A histidine on a strand of the target, a CRM domain-containing protein from the FCB group, sits amid the binding site, with hydrophobic side chains beside it and charged loops around them.

Target sequence: MPDRLTASQRAHLRSLAHDQDPLIHVGKEGLTEAVEQAIAEAFNTRELVTIRVLDNAPRDVRDLAEAVAGALDDVRVVETRGGTALLYRPHPDDPEITLPEAATN

The starting design is a 72-residue minibinder: SREAFVEEAAEIILRAIREEGGGGLSEEEVKSILRPFFAATSDPEEVLEFIRENPESYARQFREMARRARRR

Co-folded model of the target and the binder:
Amino acid sequence: MPDRLTASQRAHLRSLAHDQDPLIHVGKEGLTEAVEQAIAEAFNTRELVTIRVLDNAPRDVRDLAEAVAGALDDVRVVETRGGTALLYRPHPDDPEITLPEAATN
Amino acid sequence: SREAFVEEAAEIILRAIREEGGGGLSEEEVKSILRPFFAATSDPEEVLEFIRENPESYARQFREMARRARRR
Repeated sequence: MPDRLTASQRAHLRSLAHDQDPLIHVGKEGLTEAVEQAIAEAFNTRELVTIRVLDNAPRDVRDLAEAVAGALDDVRVVETRGGTALLYRPHPDDPEITLPEAATN
Repeated sequence: SREAFVEEAAEIILRAIREEGGGGLSEEEVKSILRPFFAATSDPEEVLEFIRENPESYARQFREMARRARRR
């Protein structure tokens, strides 16, 4: 996985997750061990995970999404929108999503 | 309790899967996917409400998750 996602790579990932409803809801207790485990388990079977941050959460959606990416291996924040965040982690040995190539030449 | 929410959500999702003409997920597979989500939330009724309002979307997501889990 690239060290950073380019704008075109983020747009591709956002397009793939367009109709994905949130699986994990983060509320007033914030980023707990149960929330981290639920997100990690979702990434066992998918490469894109949408979370919902409730209005009563102690931190805003961007801060929580970055905290999740810091707590889990190889997770990137693709975007935040309203109260939701899209997270990406490619499967380490069998990736399903093909990213558009970064222009390096 | 949390398991009661899991059971109710599983019934909704299993019905949506069956109505789309798809089989392939057992009740226990669906419950296994749901348990972490309900364990993580401080508001399990909100999670259940999202599922009730969009049963086909969650059914599609769960079929994809189960397919990936079975590739091993």

All structures and outcomes here are computed, and none has been measured. The binder's helix 3 covers that histidine, H25, helix 2 meets the target's hydrophobic patch around L23 and A38, and helix 4 runs from target D21 past R46 to D94 and E96. Each trial makes replacements in the reference, the best binder design so far.

## Trial 1: Helix 2 and its loop

P36->V/A40->T/D43->T changes a proline resting on target A38 and E41, an alanine against target A34 and V35, and an aspartate grazing target L54. The predicted loss is large. No reliable pose emerges; two β-branched residues may crowd the target helix, but no single replacement can be blamed.

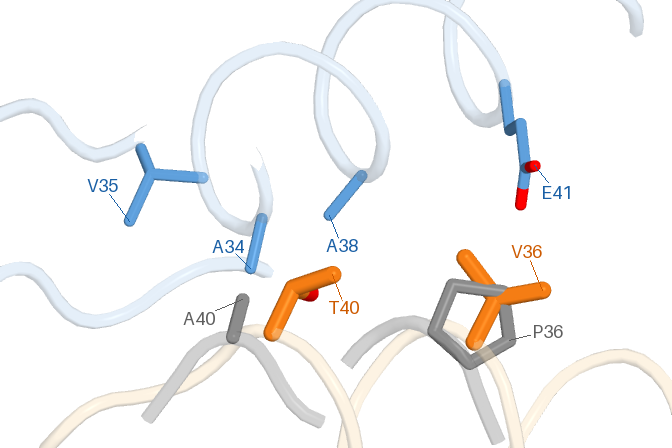
A40->T and P36->V are overlaid on the earlier pose, old side chains gray and new ones orange, with target A34, V35, A38 and E41 blue. Here and below, any dashes link polar atoms that lie close in one sampled model; the text follows the consensus of the predictions, so the two can differ.

## Trial 2: Position 39

A39->E puts a charge where alanine only brushes target A34. The prediction is essentially unchanged, and the reference stays. Glutamate makes the same glancing contact, suggesting a peripheral position.

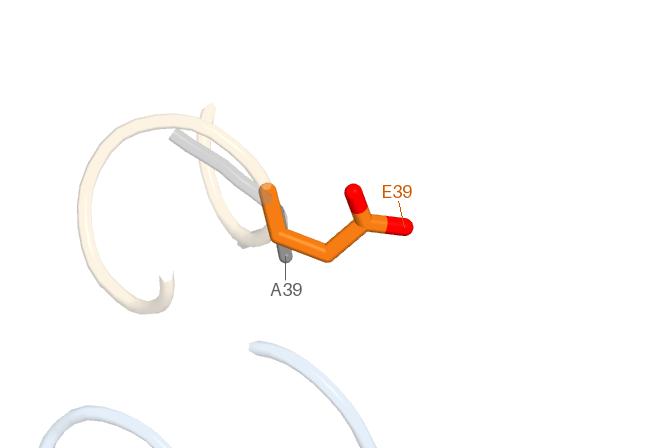
A39->E is shown, with no target residue near enough to draw.

## Trial 3: Helices 3 and 4

F50->A/Q61->L removes a ring lying on target P22, H25 and R52, and an amide hydrogen-bonded to target R46 and the D21 backbone. The pair comes out far behind in the prediction. The binder cannot be placed with confidence, plausibly because it gives up broad packing and polar anchoring together.

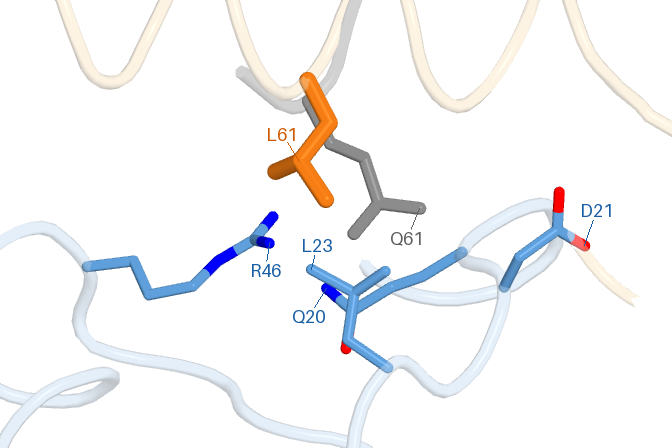
Q61->L is shown with target Q20, D21, L23 and R46.

## Trial 4: Position 54

N54->H replaces a loop asparagine that scarcely reaches target D21. This is expected to help, and the variant becomes the reference. Histidine packs against D21, so its larger surface is the likely benefit.

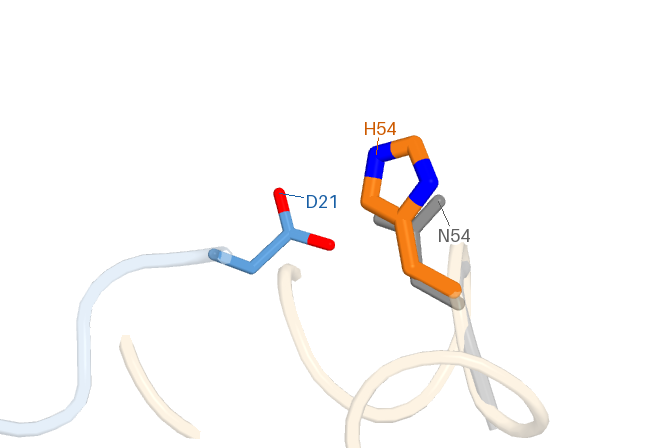
N54->H appears beside target D21.

## Trial 5: Across the interface

A40->Y/Q61->Y/R68->L alters the alanine against target A34 and V35, the glutamine bonded to target D21 and R46, and an arginine salt-bridged to target D94 and E96. A large predicted loss follows, with no dependable pose. Leucine cannot form those salt bridges and the tyrosines may not fit, though these effects are not separated.

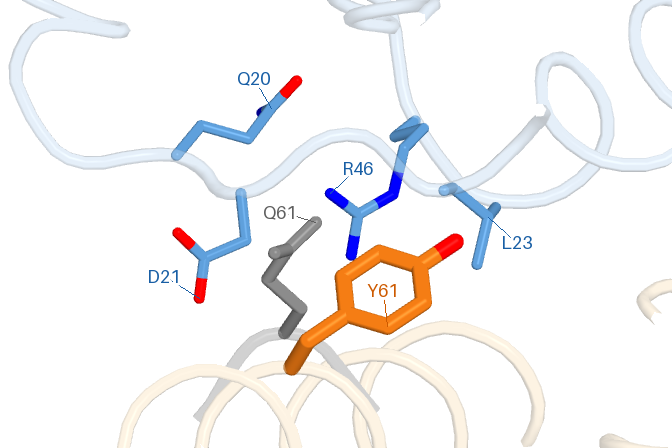
Q61->Y is drawn among target Q20, D21, L23 and R46.

## Trial 6: Along helix 4

In A59->Y/E64->Y/M65->L, the original alanine has no lasting partner, the glutamate pairs with target R46, and the methionine lies on target T45 and R46. Together they are expected to hurt badly. The pose becomes uncertain, perhaps because charge pairing and packing around R46 are both disturbed.

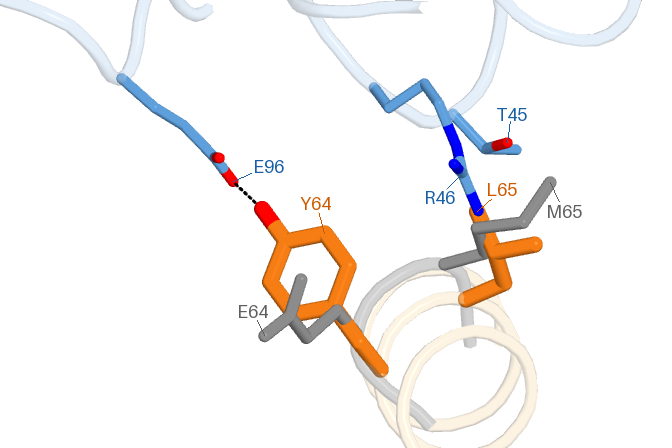
M65->L and E64->Y are shown with target T45, R46 and E96.

## Trial 7: Position 50

F50->Y adds a hydroxyl to the ring covering target P22, H25 and R52. It comes out behind in the prediction. Tyrosine keeps those partners and reaches target D21; elsewhere, binder S42 meets target E29 and binder R71 loses its salt bridge to target D94. The hydroxyl makes no hydrogen bond to the target, so partly burying it may be costly.

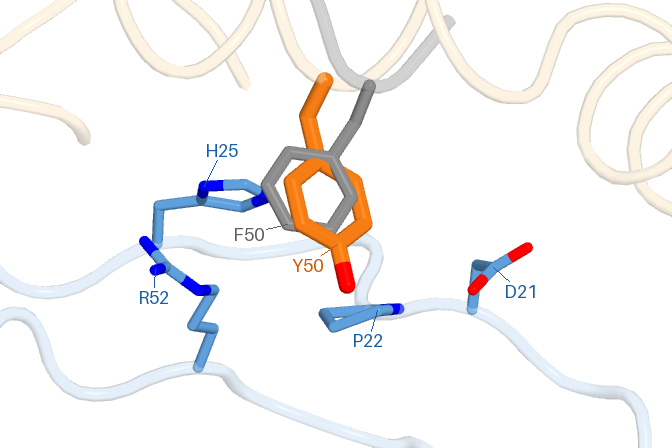
F50->Y is drawn with target D21, P22, H25 and R52.

## Trial 8: Three helices

F37->Y/V47->L/Q61->L changes the residues lying on target L23 and I24, on H25, and on Q20 and R46, respectively. The result is a predicted tie, and the reference stays. Y37 adds target A38, L47 keeps H25, and L61 trades its hydrogen bonds for packing on target L23. Binder T41 and S42 gain bonds to the target backbone, possibly compensating. Since Q61->L is tolerated here, F50->A becomes the stronger suspect in trial 3.

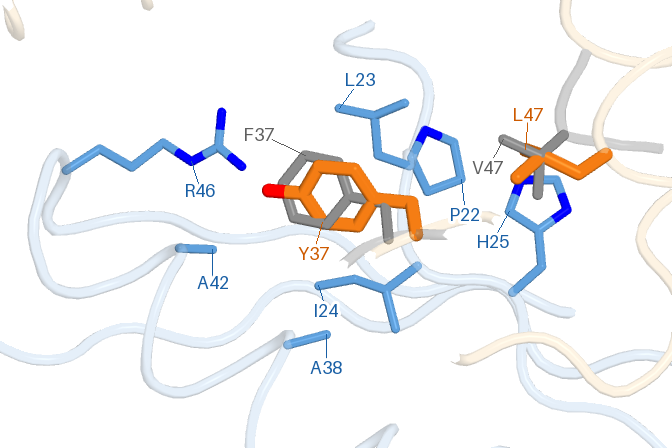
F37->Y and V47->L appear with target residues including L23, I24, H25 and A38.

## Trial 9: Helices 1 to 3

E20->M/F37->I/F50->Y replaces a glutamate without steady target contact, the ring on target L23 and I24, and the ring on target P22, H25 and R52. The set comes out ahead in the prediction and is carried forward. I37 keeps only L23, binder S42 engages target K28 and E29, and Y50 now hydrogen-bonds to target R52. A satisfied hydroxyl could explain the contrast with trial 7, but credit cannot be assigned, even to or away from M20, which makes no steady contact.

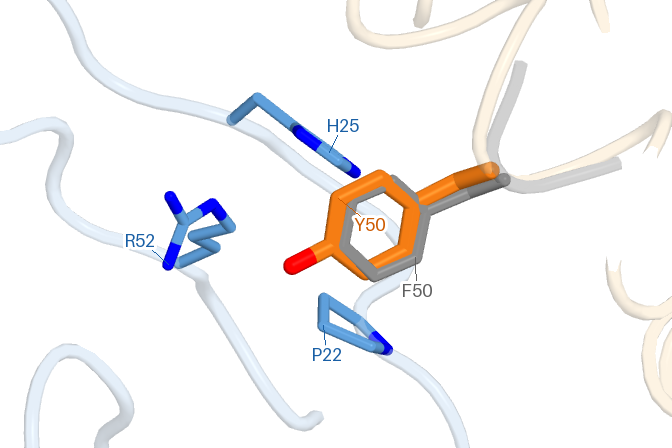
F50->Y is shown against target P22, H25 and R52.

## Trial 10: Both ends of helix 3

P44->H/H54->N swaps a proline with no regular partner and reverts the histidine lying on target D21. This is a predicted gain and gives a new reference. H44 makes no steady contact and N54 only grazes D21. Binder T41 meets target H25 and binder S42 hydrogen-bonds to target K28 and E29, while binder E46 loses its salt bridge to target R52. Because histidine at 54 was favored earlier, removing the proline may be what helps, by letting the neighboring loop resettle.

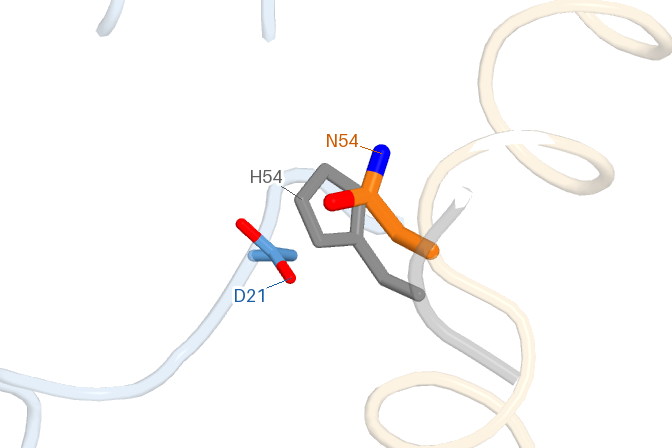
H54->N appears next to target D21.

## Trial 11: Positions 36 and 43

P36->V/D43->E changes the proline on target A38 and an aspartate that holds target K28 by a salt bridge and a bond to its backbone. The pair is expected to hurt. V36 still touches A38, while E43 retains target L54 and N56 but loses K28 and remains near the like charge of target E29. The longer acid probably fits this loop less well, although valine may contribute.

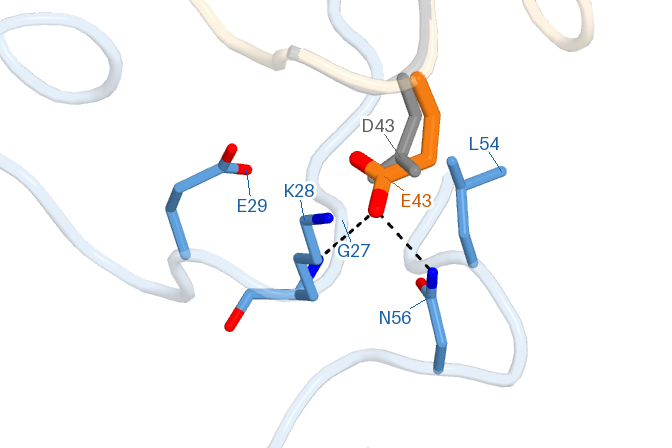
D43->E is drawn with target G27, K28, E29, L54 and N56.

## Trial 12: The face of helix 2

P36->N/A40->L replaces the compact residues touching target A38 and V35. The variant falls far behind in the prediction. N36 loses steady contact, whereas L40 spreads over target I24, A34, V35 and A38. Helix 4 sheds packing on target D21, T45 and R46, suggesting that the added bulk shifts the binder.

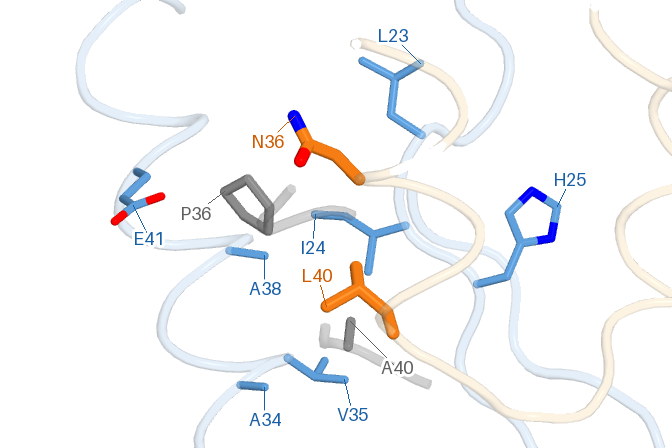
A40->L and P36->N are shown with target residues including I24, A34, V35, A38 and E41.

## Trial 13: Position 5

F5->Y modifies a helix 1 residue with no persistent target contact. The prediction stays about level, and the replacement is not kept. Tyrosine likewise finds no partner on the target.

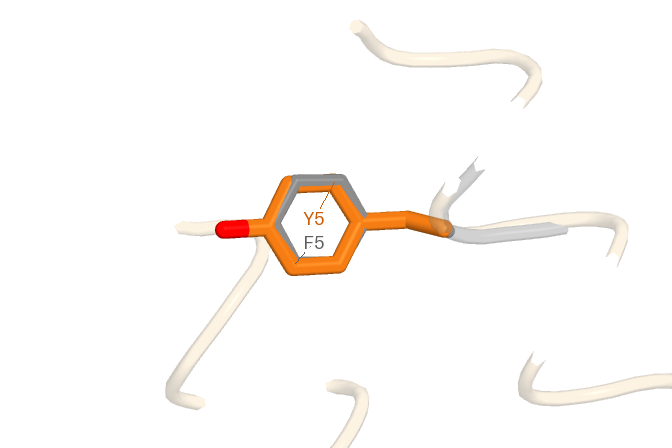
F5->Y is shown, with no target residue in drawing range.

## Trial 14: Two helices and the C-terminus

P36->H/V47->N/R72->Y changes the proline on target A38, the valine on target H25 and an arginine hydrogen-bonded to target H91. The predicted loss is large. H36 adds target E41, N47 bonds to H25, and Y72 touches H91 without bonding. Binder Y58 loses its bond to H25 and its packing on target P22, and binder R71 its salt bridge to target D94. Asparagine may compete for H25, though its effect is not isolated.

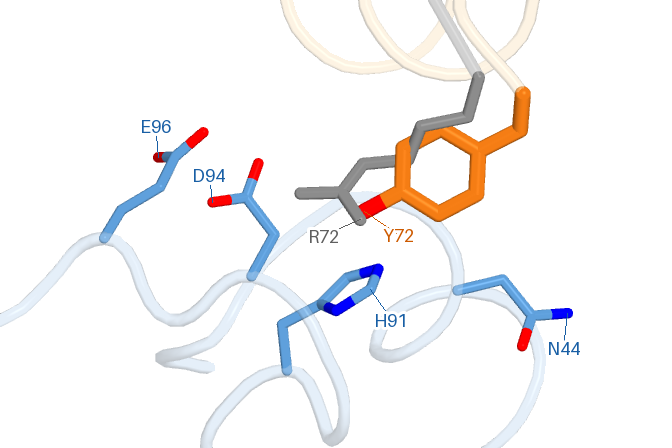
R72->Y appears with target N44, H91, D94 and E96.

## Trial 15: A loop and helix 4

T41->N/D43->L/M65->Y alters the threonine on target H25, the aspartate bonded to target K28 and N56, and the methionine on target L23, T45 and R46. These are expected to hurt severely, and no trustworthy pose results. Leucine cannot supply the aspartate's polar bonds, and a rigid ring may fit poorly where methionine could bend.

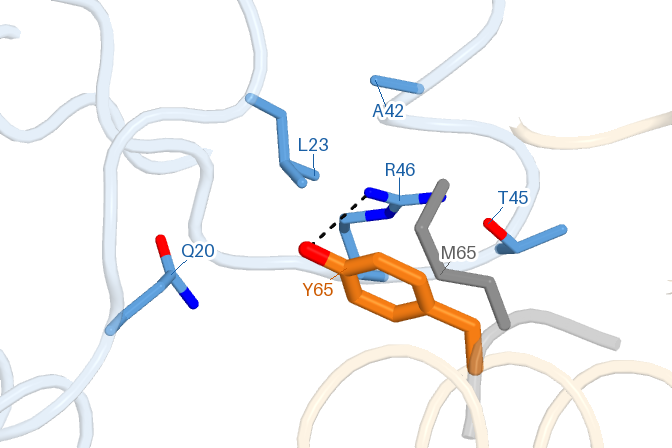
M65->Y is drawn with target Q20, L23, A42, T45 and R46.

## Trial 16: Position 53

E53->R reverses the charge of a helix 3 residue lacking steady target contact. It comes out ahead in the prediction and is kept. Arginine has no steady partner either, but binder E46 and Y50 regain their bonds to target R52, and binder Y58 takes over from Y50 against target D21 while losing its bond to H25. The effect seems indirect, perhaps a better charge balance near the acidic D21.

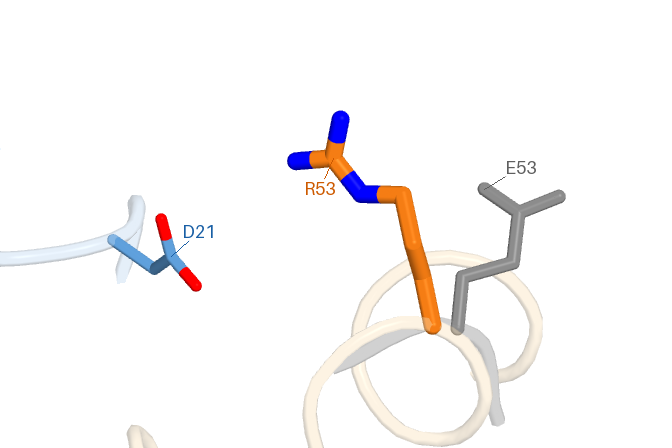
E53->R is shown with target D21.

## What the predictions favor

The best design comes from trial 16, carries E20->M/F37->I/P44->H/F50->Y/E53->R, and is far ahead of the start in the prediction: SREAFVEEAAEIILRAIREMGGGGLSEEEVKSILRPIFAATSDHEEVLEYIRRNPESYARQFREMARRARRR

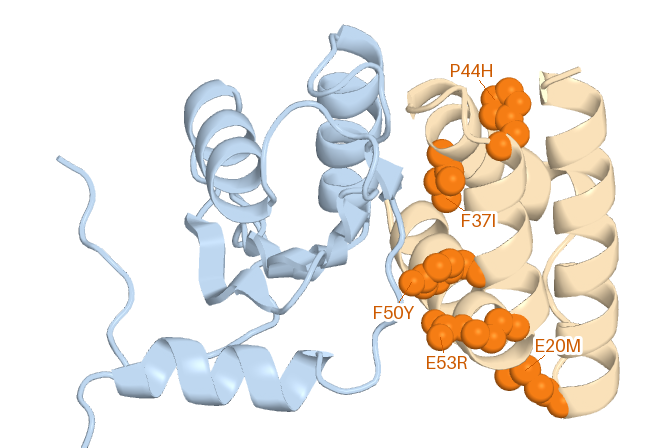
The final complex shows the target in pale blue, the binder in pale orange, and side chains changed from the start as orange spheres.

At the center, the predictions favor an aromatic residue at binder position 50 over target P22, H25 and R52, with an aliphatic neighbor at 47. Tyrosine at 50 loses alone and gains only in combination, possibly when its hydroxyl can reach R52. On helix 2, they favor compact P36 and A40 against the target helix, while position 37 accepts several hydrophobic shapes on target L23.

Around this core, the favored contacts are mostly polar: binder S42 and the short acid D43 at the target's K28 loop, binder Y58 and Q61 at the backbone of target P22 and D21, and binder R68 and R71 at target D94 and E96. Flexible binder M65 covers target L23, T45 and R46, and Q61 appears replaceable in at least one combination.

The predictions argue against bulk at 40, removing the ring at 50, a polar residue at 47, and disturbing P36, D43, M65 or R68, although each warning rests on combined replacements. They also favor some changes without steady target contact, most clearly arginine at 53.